Interviewer: The target is a 2Fe-2S ferredoxin from Rhodospirillaceae: MPKIIFYKEQGMRTEIEVQPGQTLLEVAREHDIDIEGTCEGNLACATCHLIIDKDWSSKIPQATEDERDMLDLVNGLTVNSRLGCQIKVTDDLNGLIVFVPVAC

The starting nanobody, numbered sequentially like the target, is: QVQLVESGGGLVQAGGSLRLSCAASGFTGRIIQDGWYRQAPGKEREFVAAILEFFDHPYYADSVKGRFTISRDNAKNTVYLQMNSLKPEDTAVYYCAVDEGKPGSSEGLKSYWGQGTQVTVSS

Predicted complex (target, then binder):
């Protein structure tokens, strides 16, 4: 099972073994990681903001235009910001490092 | 080769202060987090303080908040722990730890530990 490594801005890292096919939002919510994912994974809101470690950016499909439009609403947007509902875990993401900003 | 060299430990009276240093060298990847941990005899190692490089935010164990300050000098690749208002309960071996990113590896990161420096706080 691929392992995802979450670094919370205000806490210690959490390493989670994940079933392929789950989104990063789903993984975070199942493991009580503080992400305010109020959207149901349909790009209705920007509350599942995560930051992908820059060394991993090339292994994740680029954001769609719809995702990029929603990301423009995020406070603290970075070049590696993504919506957690839009990233499905695959075996290629084993060891992925994700930063969890303090939510607004 | 990666090296972490701690210094600054010693014997101090309760209420006193010490400053620990951890000089890091030999990393080829990015440092994700720098931190300090401690272990008293017969106890499990416990978290003390860390800085997550991306956010440049320190965070602390509740037992040390307000008394300890972690900082980093990126030019010297050195992390510090300023320990004030020391208590006998702070007596432990203090370890520097660094997480290095290992993209493409099955582990995703590698953690390195220093040899430890003894801090003893007398009552």

Designer: All structures and binding outcomes here are computed, not measured.

Interviewer: With Gly101→Tyr + Leu109→Val, would you call the nanobody stronger or weaker?

Designer: Neither; predicted binding is comparable. In CDR3, Gly101 only grazes target Ile97, whereas tyrosine rests against it and hydrogen-bonds to target Trp56. Val109 keeps target Ile5 and Arg13 but trades Tyr7 for Ile97. The added contacts bring no net gain, so the starting design remains the incumbent.

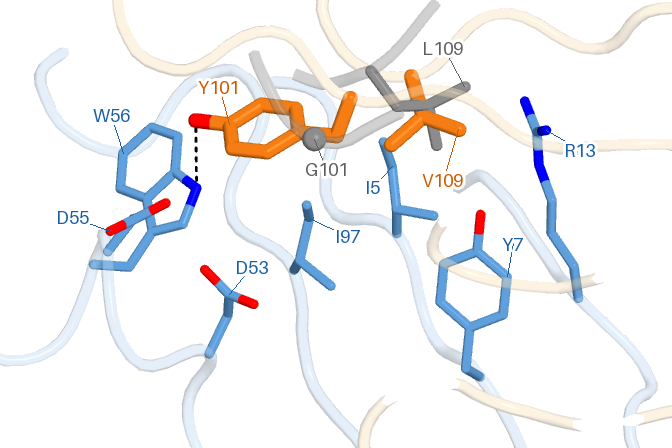
Gly101→Tyr + Leu109→Val near target Ile5, Trp56 and Ile97, with old side chains gray, new ones orange and target residues blue. These views use one predicted model apiece and draw its polar contacts as dashes; the text goes by what most predictions agree on, which may be fewer bonds.

Interviewer: What's the binding outcome of Arg30→Phe + Tyr59→Asn?

Designer: A large predicted reduction, with no reliable placement on the target. Phenylalanine cannot replace the salt bridges from CDR1's Arg30 to target Asp53 and Asp55, and asparagine lacks the ring that CDR2's Tyr59 lays against target Gly11. Either loss could be responsible.

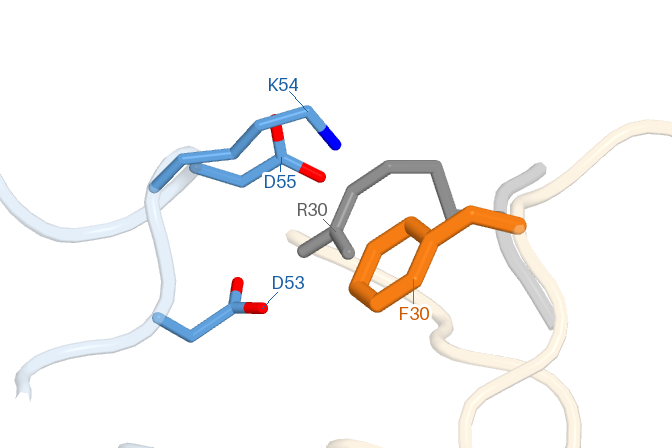
Arg30→Phe beside target Asp53, Lys54 and Asp55.

Interviewer: What would you expect from Ile32→Thr + Gln33→Arg + Pro103→Leu?

Designer: Expect much weaker binding, and an uncertain pose. In CDR1, Ile32 sits against target Tyr7, Ile97 and Phe99, a hydrophobic patch that probably suits polar threonine poorly. Gln33 also touches target Tyr7, and CDR3's Pro103 meets target Asp55, so three contact positions change together.

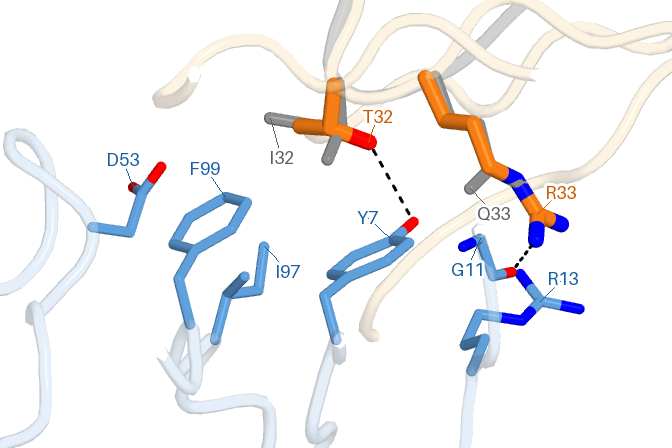
Ile32→Thr + Gln33→Arg near target Tyr7, Ile97 and Phe99.

Interviewer: Is Arg30→Tyr + Leu52→Phe + Phe54→Val better, worse or the same as the incumbent?

Designer: Worse, by prediction. Tyr30 hydrogen-bonds to target Asp53, but both salt bridges go. In CDR2, Phe52 adds target Gly11 to leucine's contacts with Tyr7 and Phe99, while the smaller Val54 keeps target Phe99 and loses Ile51. Lost charge pairing and reduced hydrophobic coverage are both plausible causes.

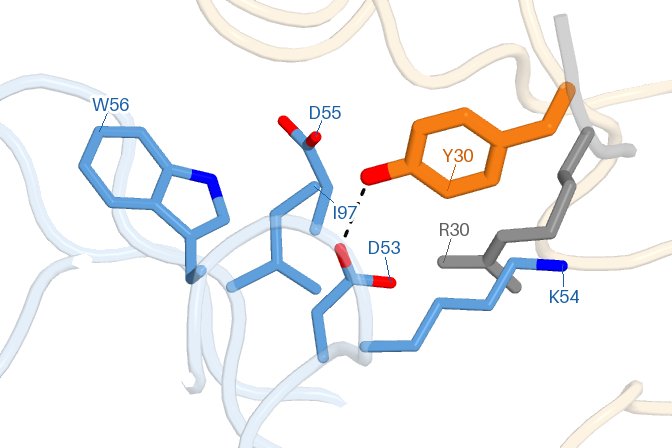
Arg30→Tyr beside target Asp53, Lys54 and Asp55.

Interviewer: Would Phe55→Ile + Glu107→Pro + Leu109→Val make a stronger or weaker binder?

Designer: Stronger in the model, and this becomes the incumbent. CDR2's Ile55 retains target Ile51 and Phe99, giving up phenylalanine's contacts with Glu9, Val100 and Pro101. In CDR3, Glu107 hardly engages the target, whereas proline nestles against target Asn94 and may stiffen the loop. Val109 again swaps target Tyr7 for Ile97. The whole pose shifts, so the benefit may lie in the overall fit.

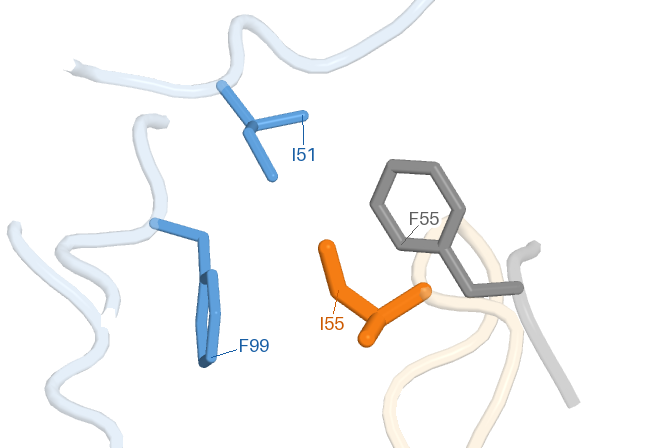
Phe55→Ile near target Ile51 and Phe99, with the old binder laid onto the new pose.

Interviewer: How does Ile32→Thr + Gln33→Glu + Ser111→Thr affect binding?

Designer: It falls sharply in the prediction, and no dependable pose emerges. Ile32 covers target Tyr7 and Ile97, Gln33 touches Tyr7, and CDR3's Ser111 hydrogen-bonds to target Arg13. Both variants containing Thr32 fare badly, suggesting that this position needs hydrophobic bulk, though both also change Gln33.

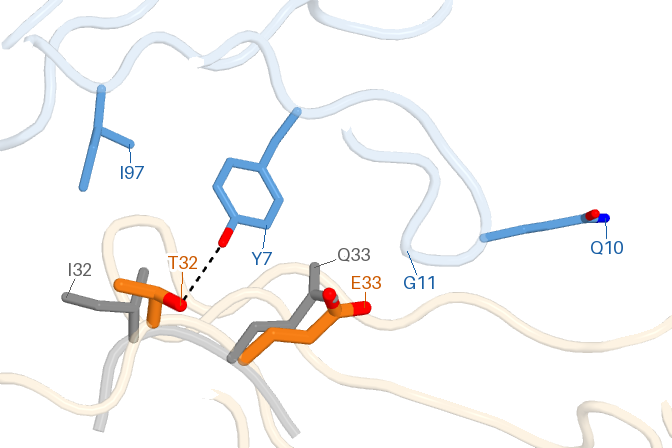
Ile32→Thr + Gln33→Glu near target Tyr7, Gly11 and Ile97.

Interviewer: What should we expect if Glu53→Asp + Gly101→Tyr is applied?

Designer: Expect stronger binding, probably; both mutations are carried forward. Where glycine has no lasting contact, Tyr101 lies across target Ile5 and Ile97 and hydrogen-bonds to the backbone of target Gly95. In CDR2, the binder's Asp53 loses glutamate's salt bridge to target Lys54 and stays near the like-charged target Asp53. Tyrosine therefore looks the likelier contributor, although it sits differently than in the first variant and is never changed alone.

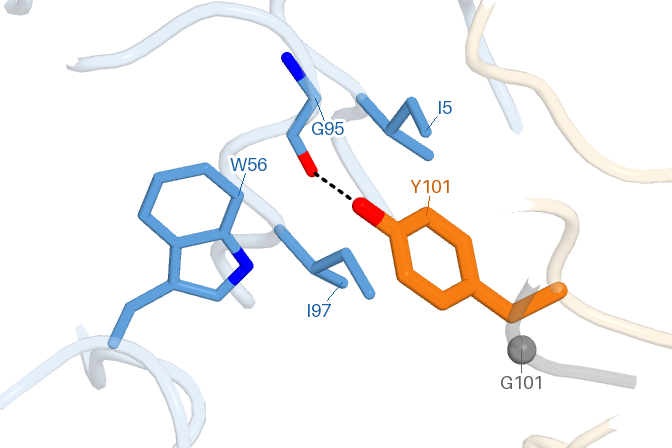
Gly101→Tyr among target Ile5, Gly95 and Ile97.

Interviewer: Is His57→Tyr + Pro58→Ile better, worse or the same?

Designer: The same, computationally. In CDR2, His57 only brushes target Glu9, while tyrosine hydrogen-bonds to it and reaches target Phe99. Neither residue at binder position 58 holds a contact. An exposed hydrogen bond may simply replace one with water, and the incumbent stays.

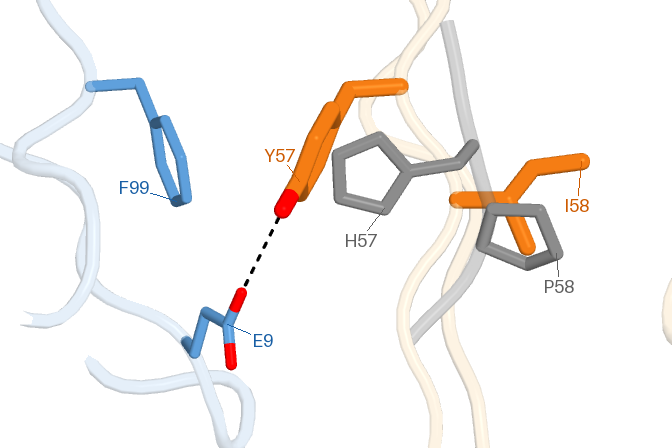
His57→Tyr + Pro58→Ile near target Glu9 and Phe99.

Interviewer: Would you call Gln33→Val + Phe54→Arg + Pro107→Tyr stronger or weaker?

Designer: Far weaker, as modelled. The incumbent's Phe54 lies against target Ile51, Ile52, Asp53, Ile97, Val98 and Phe99. Arginine keeps only Phe99 of these and brings its positive charge close to target Lys54, which probably hurts. Tyr107 retains a backbone hydrogen bond to target Lys3 but loses proline's fit against Asn94 and Gly95. Val33 keeps target Tyr7 and adds Gly11.

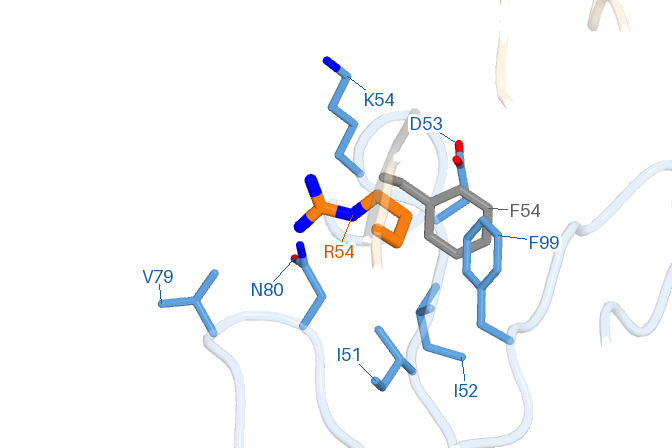
Phe54→Arg near target Ile51, Lys54 and Phe99.

Interviewer: What's the outcome of Pro107→Ile + Gly108→Leu?

Designer: No meaningful shift is predicted. Ile107 gives up proline's contacts, but Leu108 settles against target Lys3, Ile5 and Gly95, which glycine touches faintly at most. Backbone hydrogen bonds from binder Ser105 and Val109 also disappear. Gains and losses may cancel along this stretch of CDR3.

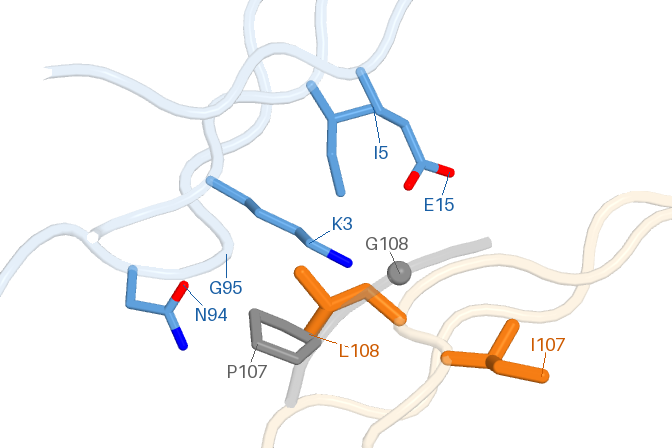
Pro107→Ile + Gly108→Leu near target Lys3, Ile5, Asn94 and Gly95.

Interviewer: What would you expect of Leu52→Tyr + Tyr101→Leu?

Designer: Expect weaker binding, likely. Tyr52 preserves the contacts with target Tyr7 and Phe99 and adds a hydrogen bond to the backbone of target Lys8. Leu101, however, only skims target Ile97, losing Ile5 and the bond to Gly95. That supports a role for Tyr101, though a larger residue at binder position 52 could also carry a cost.

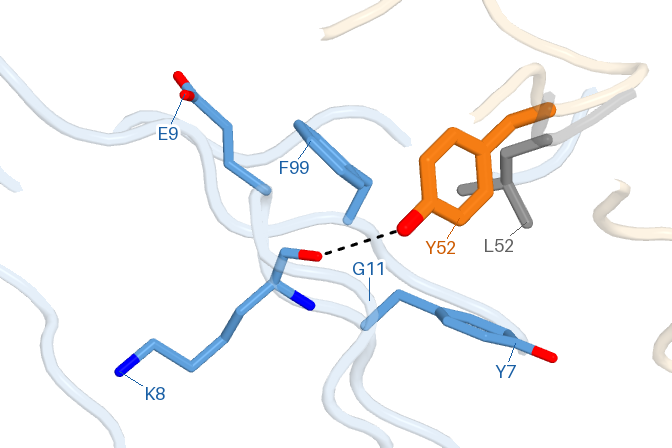
Leu52→Tyr near target Tyr7, Lys8 and Phe99.

Interviewer: How does Asp53→Gln + Gly108→Ile compare with the incumbent?

Designer: About the same in predicted binding. Gln53 removes the like-charge pairing with target Asp53 and just grazes target Lys54. Ile108 finds no stable partner, and binder Val109 loses its backbone bond to target Glu15. Relieving the repulsion brings no evident benefit in this combination.

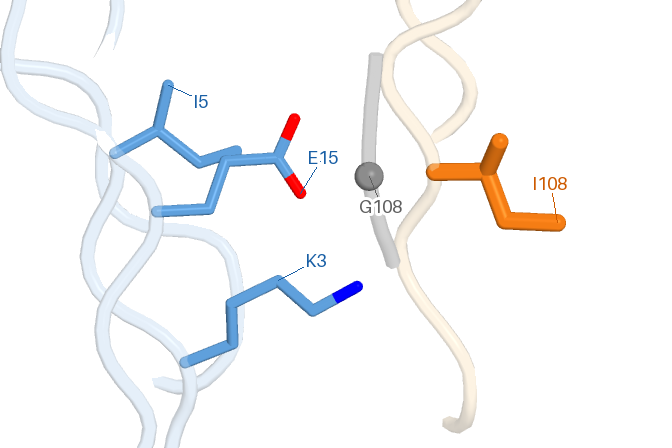
Gly108→Ile near target Lys3, Ile5 and Glu15.

Interviewer: Is the binder stronger or weaker with Leu52→Asp + Phe54→Tyr + Tyr59→Trp?

Designer: Predicted to be much weaker. Asp52 loses target Tyr7 and puts a charge beside target Phe99. Tyr54 keeps only target Ile51 and Phe99 from phenylalanine's broad footprint, perhaps because its hydroxyl is hard to accommodate. Trp59 holds target Glu9 and exchanges Gln10 for Val102. I suspect the added polarity against a hydrophobic surface.

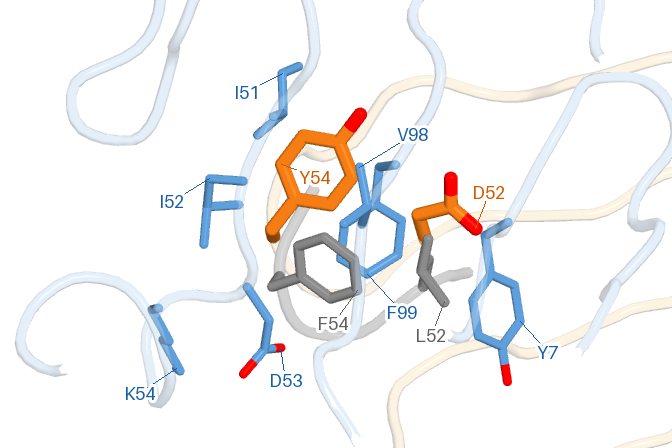
Leu52→Asp + Phe54→Tyr near target Tyr7, Ile51 and Phe99.

Interviewer: What happens to binding with Gln33→Glu + Val109→Thr?

Designer: A predicted reduction, with a shifted pose. Glu33 leaves target Tyr7 and hydrogen-bonds to the backbone of target Gly11. Val109 lies against target Ile5 and Arg13 and makes a backbone bond to Glu15; threonine sustains none of this. The two have similar shapes, so replacing a methyl with a hydroxyl may matter, as may the new charge on Glu33.

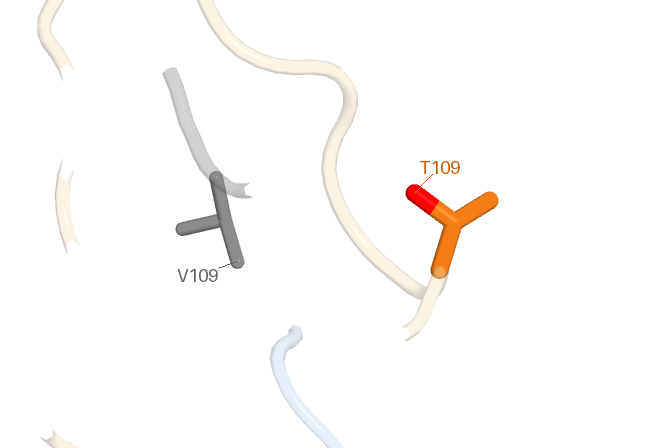
Val109→Thr, with the old binder laid onto the new pose.

Interviewer: What do you expect from Ile32→Pro + Leu52→Phe + Asp99→Arg?

Designer: Expect far weaker binding, with no trustworthy arrangement of the complex. CDR3's Asp99 hydrogen-bonds to target Tyr7 and forms a salt bridge with target Arg13, which arginine would probably repel. Proline may distort CDR1 where Ile32 meets target Tyr7 and Ile97, and phenylalanine enlarges Leu52's side chain beside target Tyr7 and Phe99. Their effects cannot be separated.

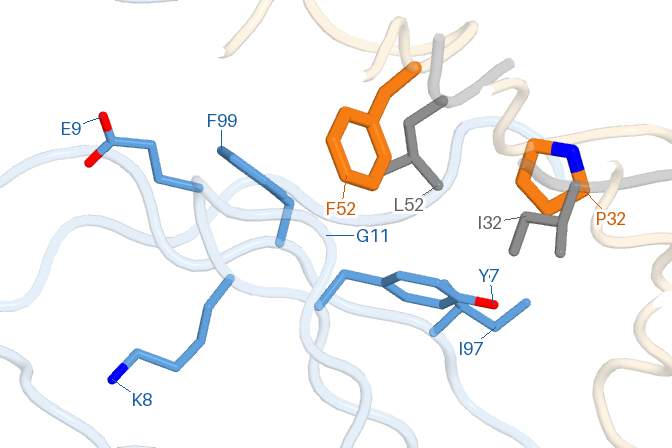
Ile32→Pro + Leu52→Phe near target Tyr7, Ile97 and Phe99.

Interviewer: Is Arg30→Leu + Ile32→Val + Tyr59→Gly better, worse or the same?

Designer: Far worse, according to the prediction. Leu30 loses the salt bridges to target Asp53 and Asp55 and gains nothing lasting. The shorter Val32 keeps target Tyr7 but misses Ile97. Tyr59 rests on target Glu9 and Gln10, whereas glycine scarcely reaches Glu9. All three mutations thin the interface.

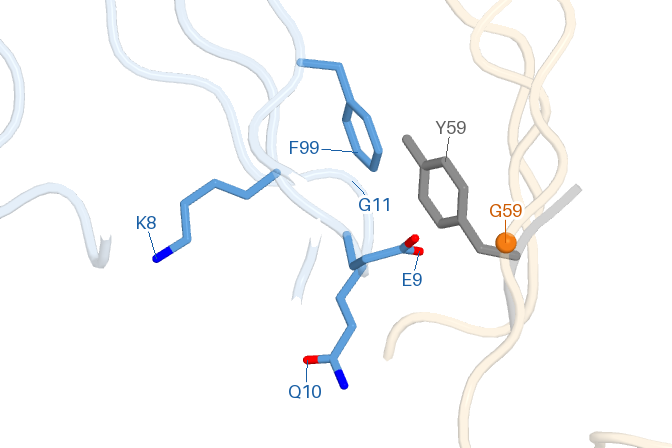
Tyr59→Gly near target Glu9 and Gln10.

Interviewer: Which design is best overall?

Designer: The one carrying Glu53→Asp + Phe55→Ile + Gly101→Tyr + Glu107→Pro + Leu109→Val. It has a confidently modelled interface and is predicted to bind far better than the start.

Its sequence is: QVQLVESGGGLVQAGGSLRLSCAASGFTGRIIQDGWYRQAPGKEREFVAAILDFIDHPYYADSVKGRFTISRDNAKNTVYLQMNSLKPEDTAVYYCAVDEYKPGSSPGVKSYWGQGTQVTVSS

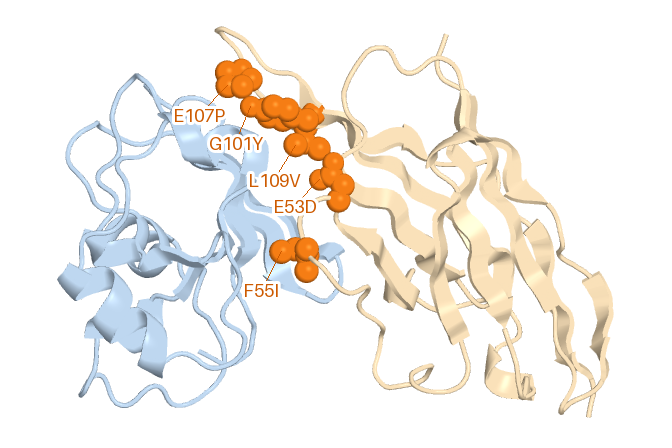
The final complex, with the target pale blue, the binder pale orange and side chains that differ from the start as orange spheres.

Interviewer: What does this target want from a binder?

Designer: The predictions favor hydrophobic coverage of the strands bearing target Ile5, Tyr7, Ile51, Ile97 and Phe99. The binder supplies it through aliphatic Ile32, Leu52, Ile55 and Val109, and the rings of Phe54 and Tyr101, the latter also bonding to the target backbone. Around that patch, they favor complementary charges: binder Arg30 against target Asp53 and Asp55, and binder Asp99 against target Arg13. Binder Gln33 and Tyr59 seem worth keeping, while positions 53, 57, 58 and 108 look more tolerant.

Since mutations always come in groups, each preference is an inference. The predictions argue against polar or charged replacements at binder positions 32, 52, 54 and 109, smaller side chains on the hydrophobic patch, and removing the salt bridges of Arg30 or Asp99.